A minibinder against a Zoogloea nuclear transport factor 2 family protein

The starting design was an 80-residue minibinder that lay with its fourth helix across the target, a nuclear transport factor 2 family protein from an unclassified Zoogloea. All structures and binding outcomes described here were computed, not measured.

Target sequence: MNDRELQQLRAEVADLAARRDIHQALNHYMRGQDRLLPETQRLAFHPDAWVDCGLFAGPAAAFIDFAQGFLAACDASQHLIGQVSITLDGRKAKGEVYFIAHHRITENGEKKDLFVAGRYHDEYEDRGQGWKIARRKEIVDWARTDAAADAFLKDQPALHLAARGELG

Starting design: GRERSDEEIEEVVEELLNSPFSKENAEILDGFTISDLYKALRVLREKLESSDGKDKKKIRLVIGQVQFYLFVKIISQKNR

The two are predicted to dock like this:
């Protein structure tokens, strides 16, 4: 392998590692929200990152406090990552990340399922310690609410039903 | 439901900061009107601006809590 081929191989590995790191940051964000783990959610961000979800805009640490409070009031949540598109440019990147988020909510004693689907418009950076989110804007594409209809699950004794928290 | 006075809202906000997500406080918030919830957010944001860094974390957590109940109330209003 000559020096040109070695440099090209290193560039290809760096590209793959960037995409892996970014995907890991996205996973930390979603798991940290759904399992109510603020330190896990923080792993997704550079310390000075800015997040704008509409209901809140501010530094990542402040956004995480807000989001953890919002989600802790839900009975349950599940944020699922869909299509991820990343454009790398040196030590910076831009991304568009599709998501669908489920929330179990209780209102006046009635259980409901709220679905919010959207996209993140993200900026990522590698500052020598791996790739993380530097800036995030949340776009809401659609939402719906349905009456909860899963009470039958409790009649299935073989199922491992979830609880809130890290291992639930 | 009856709209609460500013003093009643302030008392609930202090209790939320002392014991967030207690069953008693959750039931109170579930019974708040949209107007009450907006008032609670205003009081919390004023407290956030005047507080030090350690207190800011708890206040932001409670802002998230109150915003949840506001969001739920708005959804319920639209579905009627």

At one end of that helix, binder K57 and R60 formed salt bridges with target D65. Further along, binder I63, Q67, F68 and F71 covered a nonpolar patch around target F66 and F70. Each mutant was made from, and compared with, the best binder so far, called the parent sequence.

The replacement L61Q altered a leucine that rested on target G69. Against the target, it made for a far worse predicted binder. The glutamine lay against target D65, which lost its salt bridge to binder K57, while binder Q67 and F71 left target F70. The disturbance apparently spread along the helix.

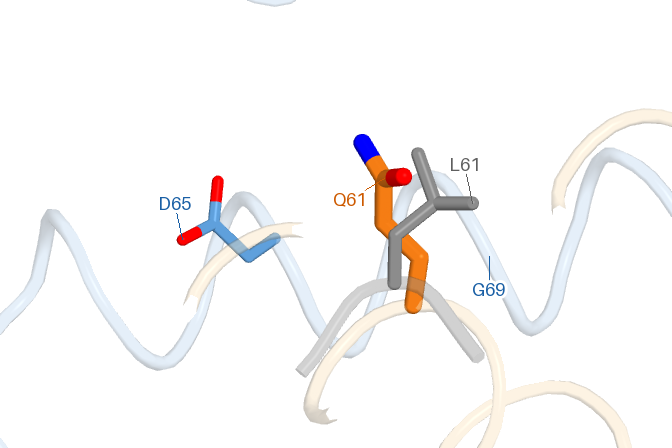
L61Q is shown with the old side chain in gray, the new one in orange, and target D65 and G69 in blue. Dashes in these pictures mark polar contacts in a single prediction; the discussion ignores those that don't recur across predictions.

Binder F68 sat among target F70, A73, C74 and I105. With F68V, the binder was expected to bind far less avidly. No reliable pose emerged, perhaps because valine was too short to span these residues.

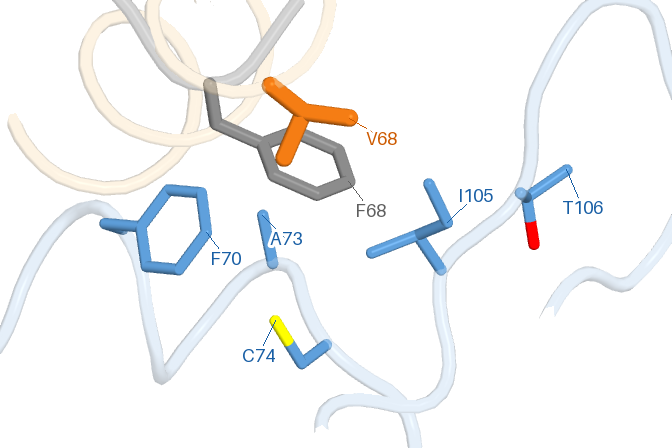
F68V is shown with target F70, A73, C74 and I105.

One mutant combined F21M, D30E, K57Y and I63V. The old residues had, respectively, touched target G69, A72 and A73, hydrogen-bonded to the N108 backbone, paired with D65, and leaned on F66. Binding dropped, per the model. M21 kept only target A72, E30 found no lasting partner, Y57 merely grazed target D65, and V63 still met target F66. No single loss could be blamed.

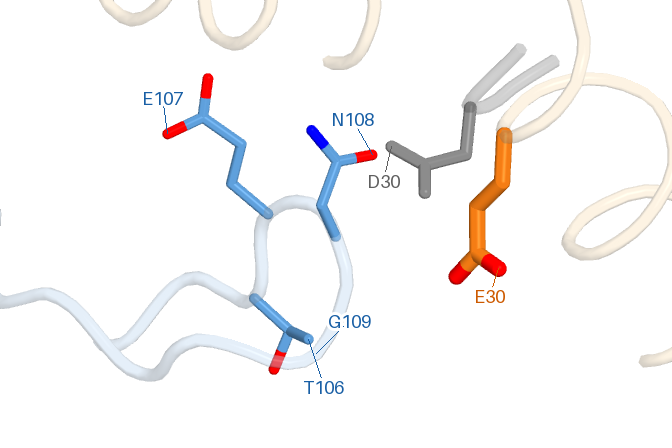
D30E is shown with target T106 through G109.

Binder F71 lay against target F70 and L114. If F71P was made, the prediction ran, the binder would bind far worse. The mutant could not be placed with confidence. Proline removed the aromatic ring and, lacking a backbone amide hydrogen, probably distorted the helix too.

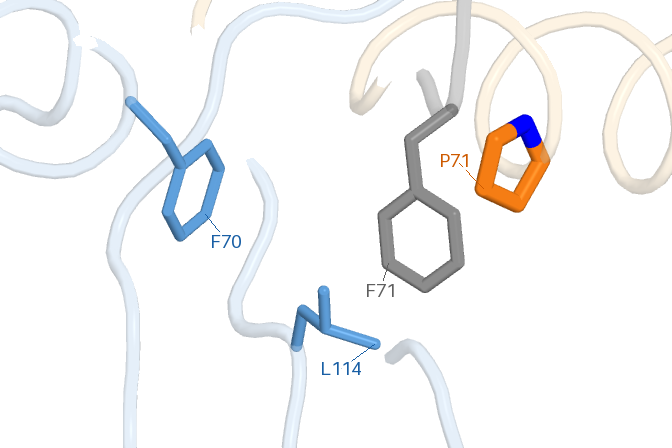
F71P is shown with target F70 and L114.

R60V replaced an arginine that touched target A62 and paired with D65. It made for a worse binder in the model. Valine met target F56, D65 and F66 but not A62, and binder K57 came near the like-charged target R42. A short, branched side chain may have covered this site poorly.

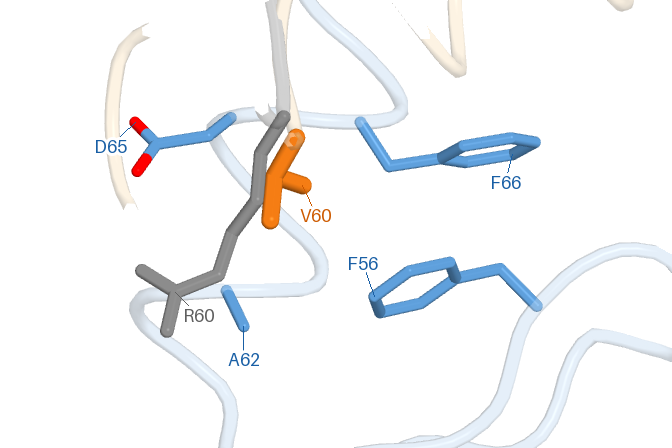
R60V is shown with target F56, A62, D65 and F66.

Binder K57 formed its own salt bridge with target D65. With K57M, the binder was predicted to bind much less avidly. Methionine still touched that aspartate, though binder F71 slipped off target F70. Since methionine is about lysine's size but neutral, the charge probably mattered.

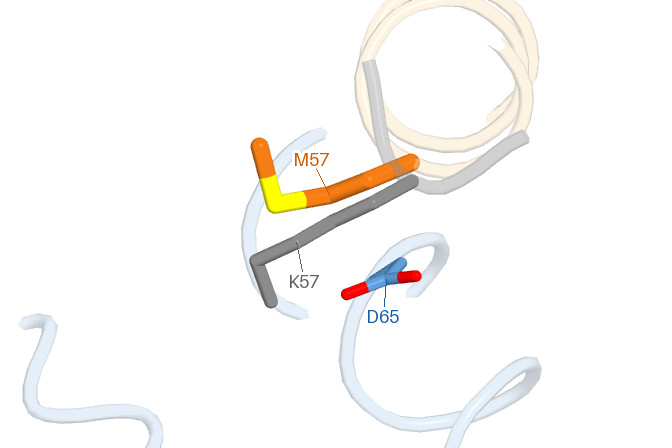
K57M is shown with target D65.

F68Q put an amide in place of the ring that contacted target F70, A73, C74 and I105. Modelled binding fell steeply. Glutamine hydrogen-bonded to the backbone of target A73 but missed C74. The binder also lost its K57 salt bridge and contacts with target L55 and F66, so the new bond seemingly could not offset a looser fit.

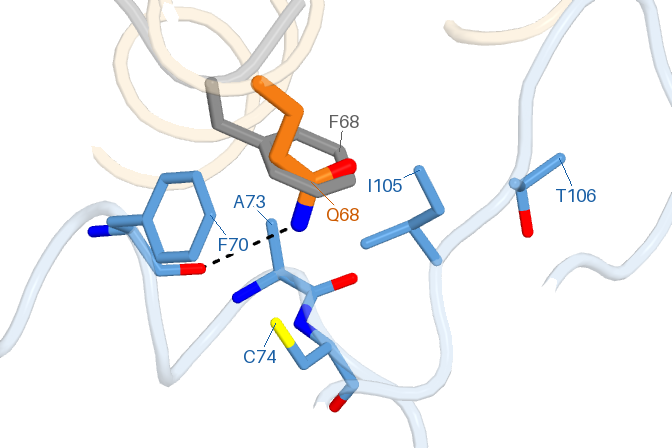
F68Q is shown with target F70, A73, C74 and I105.

Binder S76 hydrogen-bonded to target E107. Once S76R was made, the binder was expected to bind far worse. Arginine formed a salt bridge with target E107 but approached the positive K112, and contacts with target F66 and F70 were lost. Repulsion or bulk may have displaced the helix.

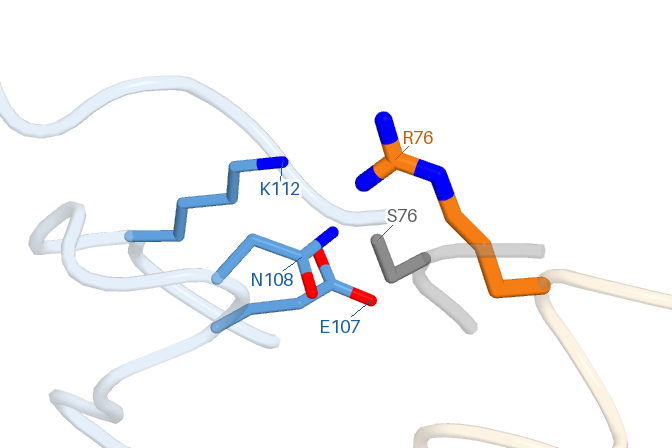
S76R is shown with target E107, N108 and K112.

R60Q exchanged the arginine on target A62 and D65 for glutamine. This made for a far worse predicted binder. Glutamine held no consistent contact, and the binder sat differently. A smaller polar side chain perhaps offered too little surface to anchor this end.

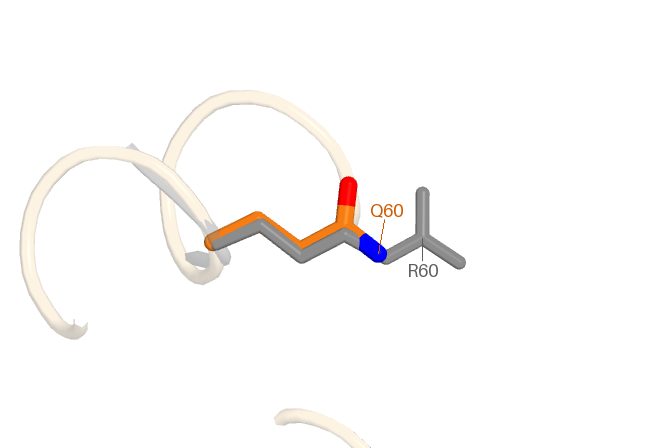
R60Q is shown with no target residue near enough to draw.

F21H, D30N, L61S and V72H came together. Binder F21 had touched target G69, A72 and A73, while D30 met target N108, L61 target G69, and V72 target I105 and E107. With these replacements, the binder was predicted to bind far less avidly. In an altered pose, H21 had no stable partner, N30 brushed target F70 and A73, S61 skimmed target F66, and H72 rested on target F70. Losing several nonpolar side chains may have unseated it.

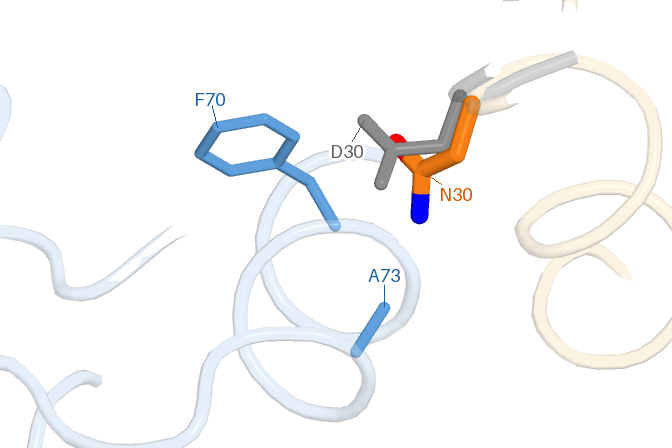
D30N is shown with target F70 and A73.

Another mutant carried K57Q, G64S, F68A and N79L. Binder K57 had paired with target D65 and F68 had nestled beside target F70, while G64 grazed target F66, G69 and F70, and N79 grazed target T145. Binding dropped sharply, per the model, and no dependable pose was found. Losing both the charge and the ring was a plausible cause.

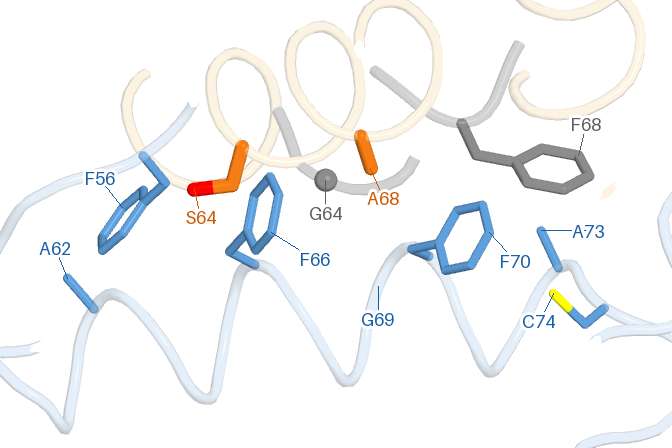
F68A and G64S are shown with target residues including F66, G69, F70 and A73.

D30L, K57F, Q67A and V72F altered, in turn, the partners of target N108, of D65, of L55, F66 and F70, and of I105 and E107. If all were made, the binder would bind far worse by prediction. Its placement was uncertain, leaving no contacts to explain why.

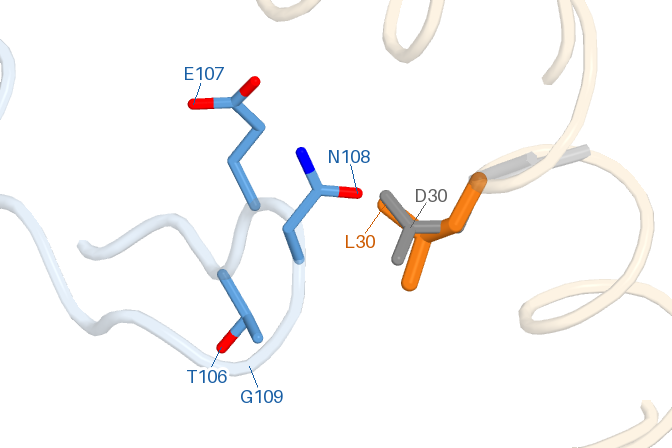
D30L is shown with target T106 through G109.

G64Y put a large ring where glycine had lightly touched target F66, G69 and F70. It made for a much worse binder in the model. The pose changed, with tyrosine against target F56, G58 and P59. The original arrangement probably had no room for it.

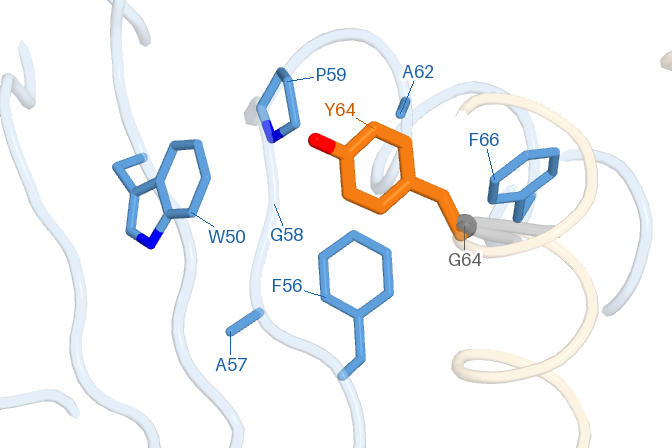
G64Y is shown with target residues including F56, G58 and P59.

L61N, F68Y, F71D and V72A changed side chains that together covered target G69, F70, A73, C74, I105, E107 and L114. With this set, the binder was expected to bind far less avidly. No trustworthy pose resulted. Aspartate facing a nonpolar patch was one suspect, although its effect was not isolated.

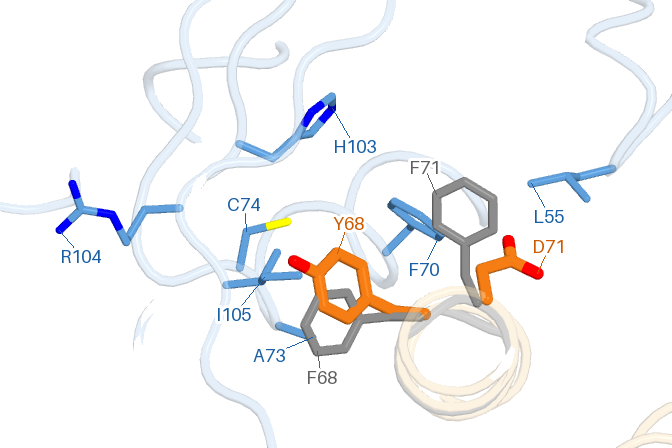
F68Y and F71D are shown with target residues including L55, F70, A73 and I105.

R60Y put tyrosine in place of the arginine that met target A62 and D65. Binding rose, per the model, and this mutant became the parent sequence. Tyrosine gave up the salt bridge but still touched both residues and added target F56. Broad coverage, which neither valine nor glutamine had supplied, apparently mattered more here than charge.

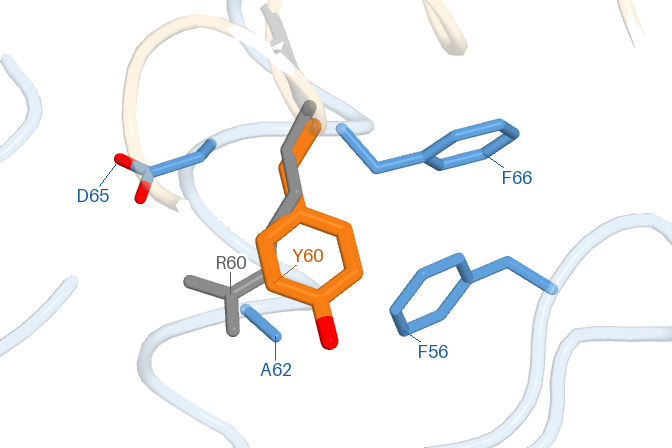
R60Y is shown with target F56, A62, D65 and F66.

Q67G, F68K, I75V and S76E were then made together. In the parent sequence, Q67 lay on target L55, F66 and F70, and F68 on target F70, A73, C74 and I105. Binder I75 only brushed target L114 and T145, and S76 hydrogen-bonded to target E107. Given these replacements, the binder was predicted to bind better, and all were carried forward alongside R60Y.

Binder G67 barely reached target L55 and F70. K68 kept target F70, A73 and C74 and hydrogen-bonded to the A73 backbone, its long carbon chain perhaps standing in for the ring. V75 settled on target L114, A143 and R144, and binder F71 also gained A143. E76 touched target T145 and formed a salt bridge with K112, despite the nearby negative E107. This end of the helix may have seated more closely, but no replacement could be credited alone.

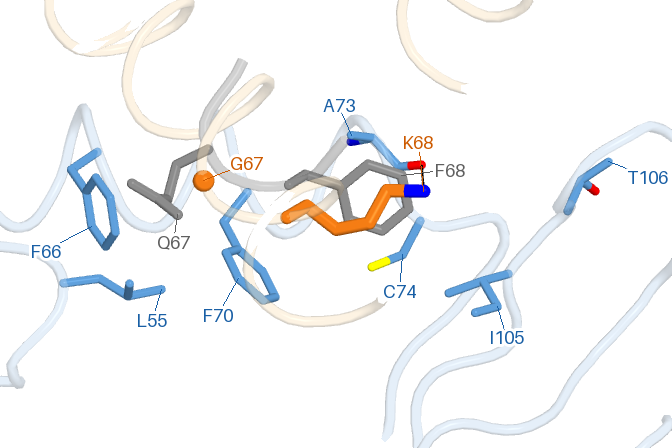
F68K and Q67G are shown with target residues including L55, F70, A73 and C74.

L61Q was made again in this parent sequence, where the leucine lay on target D65 and Q68. It made for an essentially unchanged predicted binder and was not kept. Glutamine retained target D65, and binder K57 gained packing against that aspartate. Unlike before, the salt bridge and the contacts with target F70 survived, suggesting that the cost of this replacement depended on its surroundings.

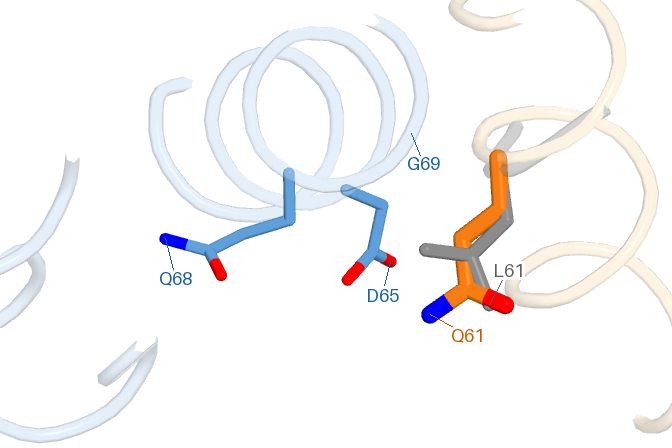
L61Q is shown with target D65, Q68 and G69.

The best design overall carried R60Y, Q67G, F68K, I75V and S76E. It had a confidently modelled interface and was predicted to bind better than the start.

Final design: GRERSDEEIEEVVEELLNSPFSKENAEILDGFTISDLYKALRVLREKLESSDGKDKKKIYLVIGQVGKYLFVKIVEQKNR

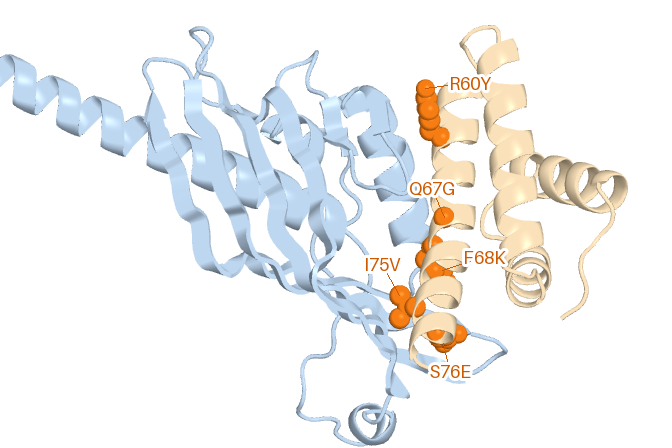
The final complex is shown with the target pale blue, the binder pale orange, and side chains that differ from the start as orange spheres.

For this target, the predictions favored a binder helix with a positive charge at 57 facing target D65, and a broad aromatic side chain at 60 over target F56 and A62. In the middle, they favored glycine at 64, a side chain at 68 long enough to span target F70 through C74, and phenylalanine at 71 against target F70 and L114. Nonpolar binder residues at 21, 63, 72 and 75 extended the interface, while glutamate at 76, supported only in combination, paired with target K112. The predictions disfavored a neutral residue at 57, valine or glutamine at 60 or 68, bulk at 64, proline at 71 and arginine at 76. Glutamine at 61 was tolerated only after other parts of the interface had changed.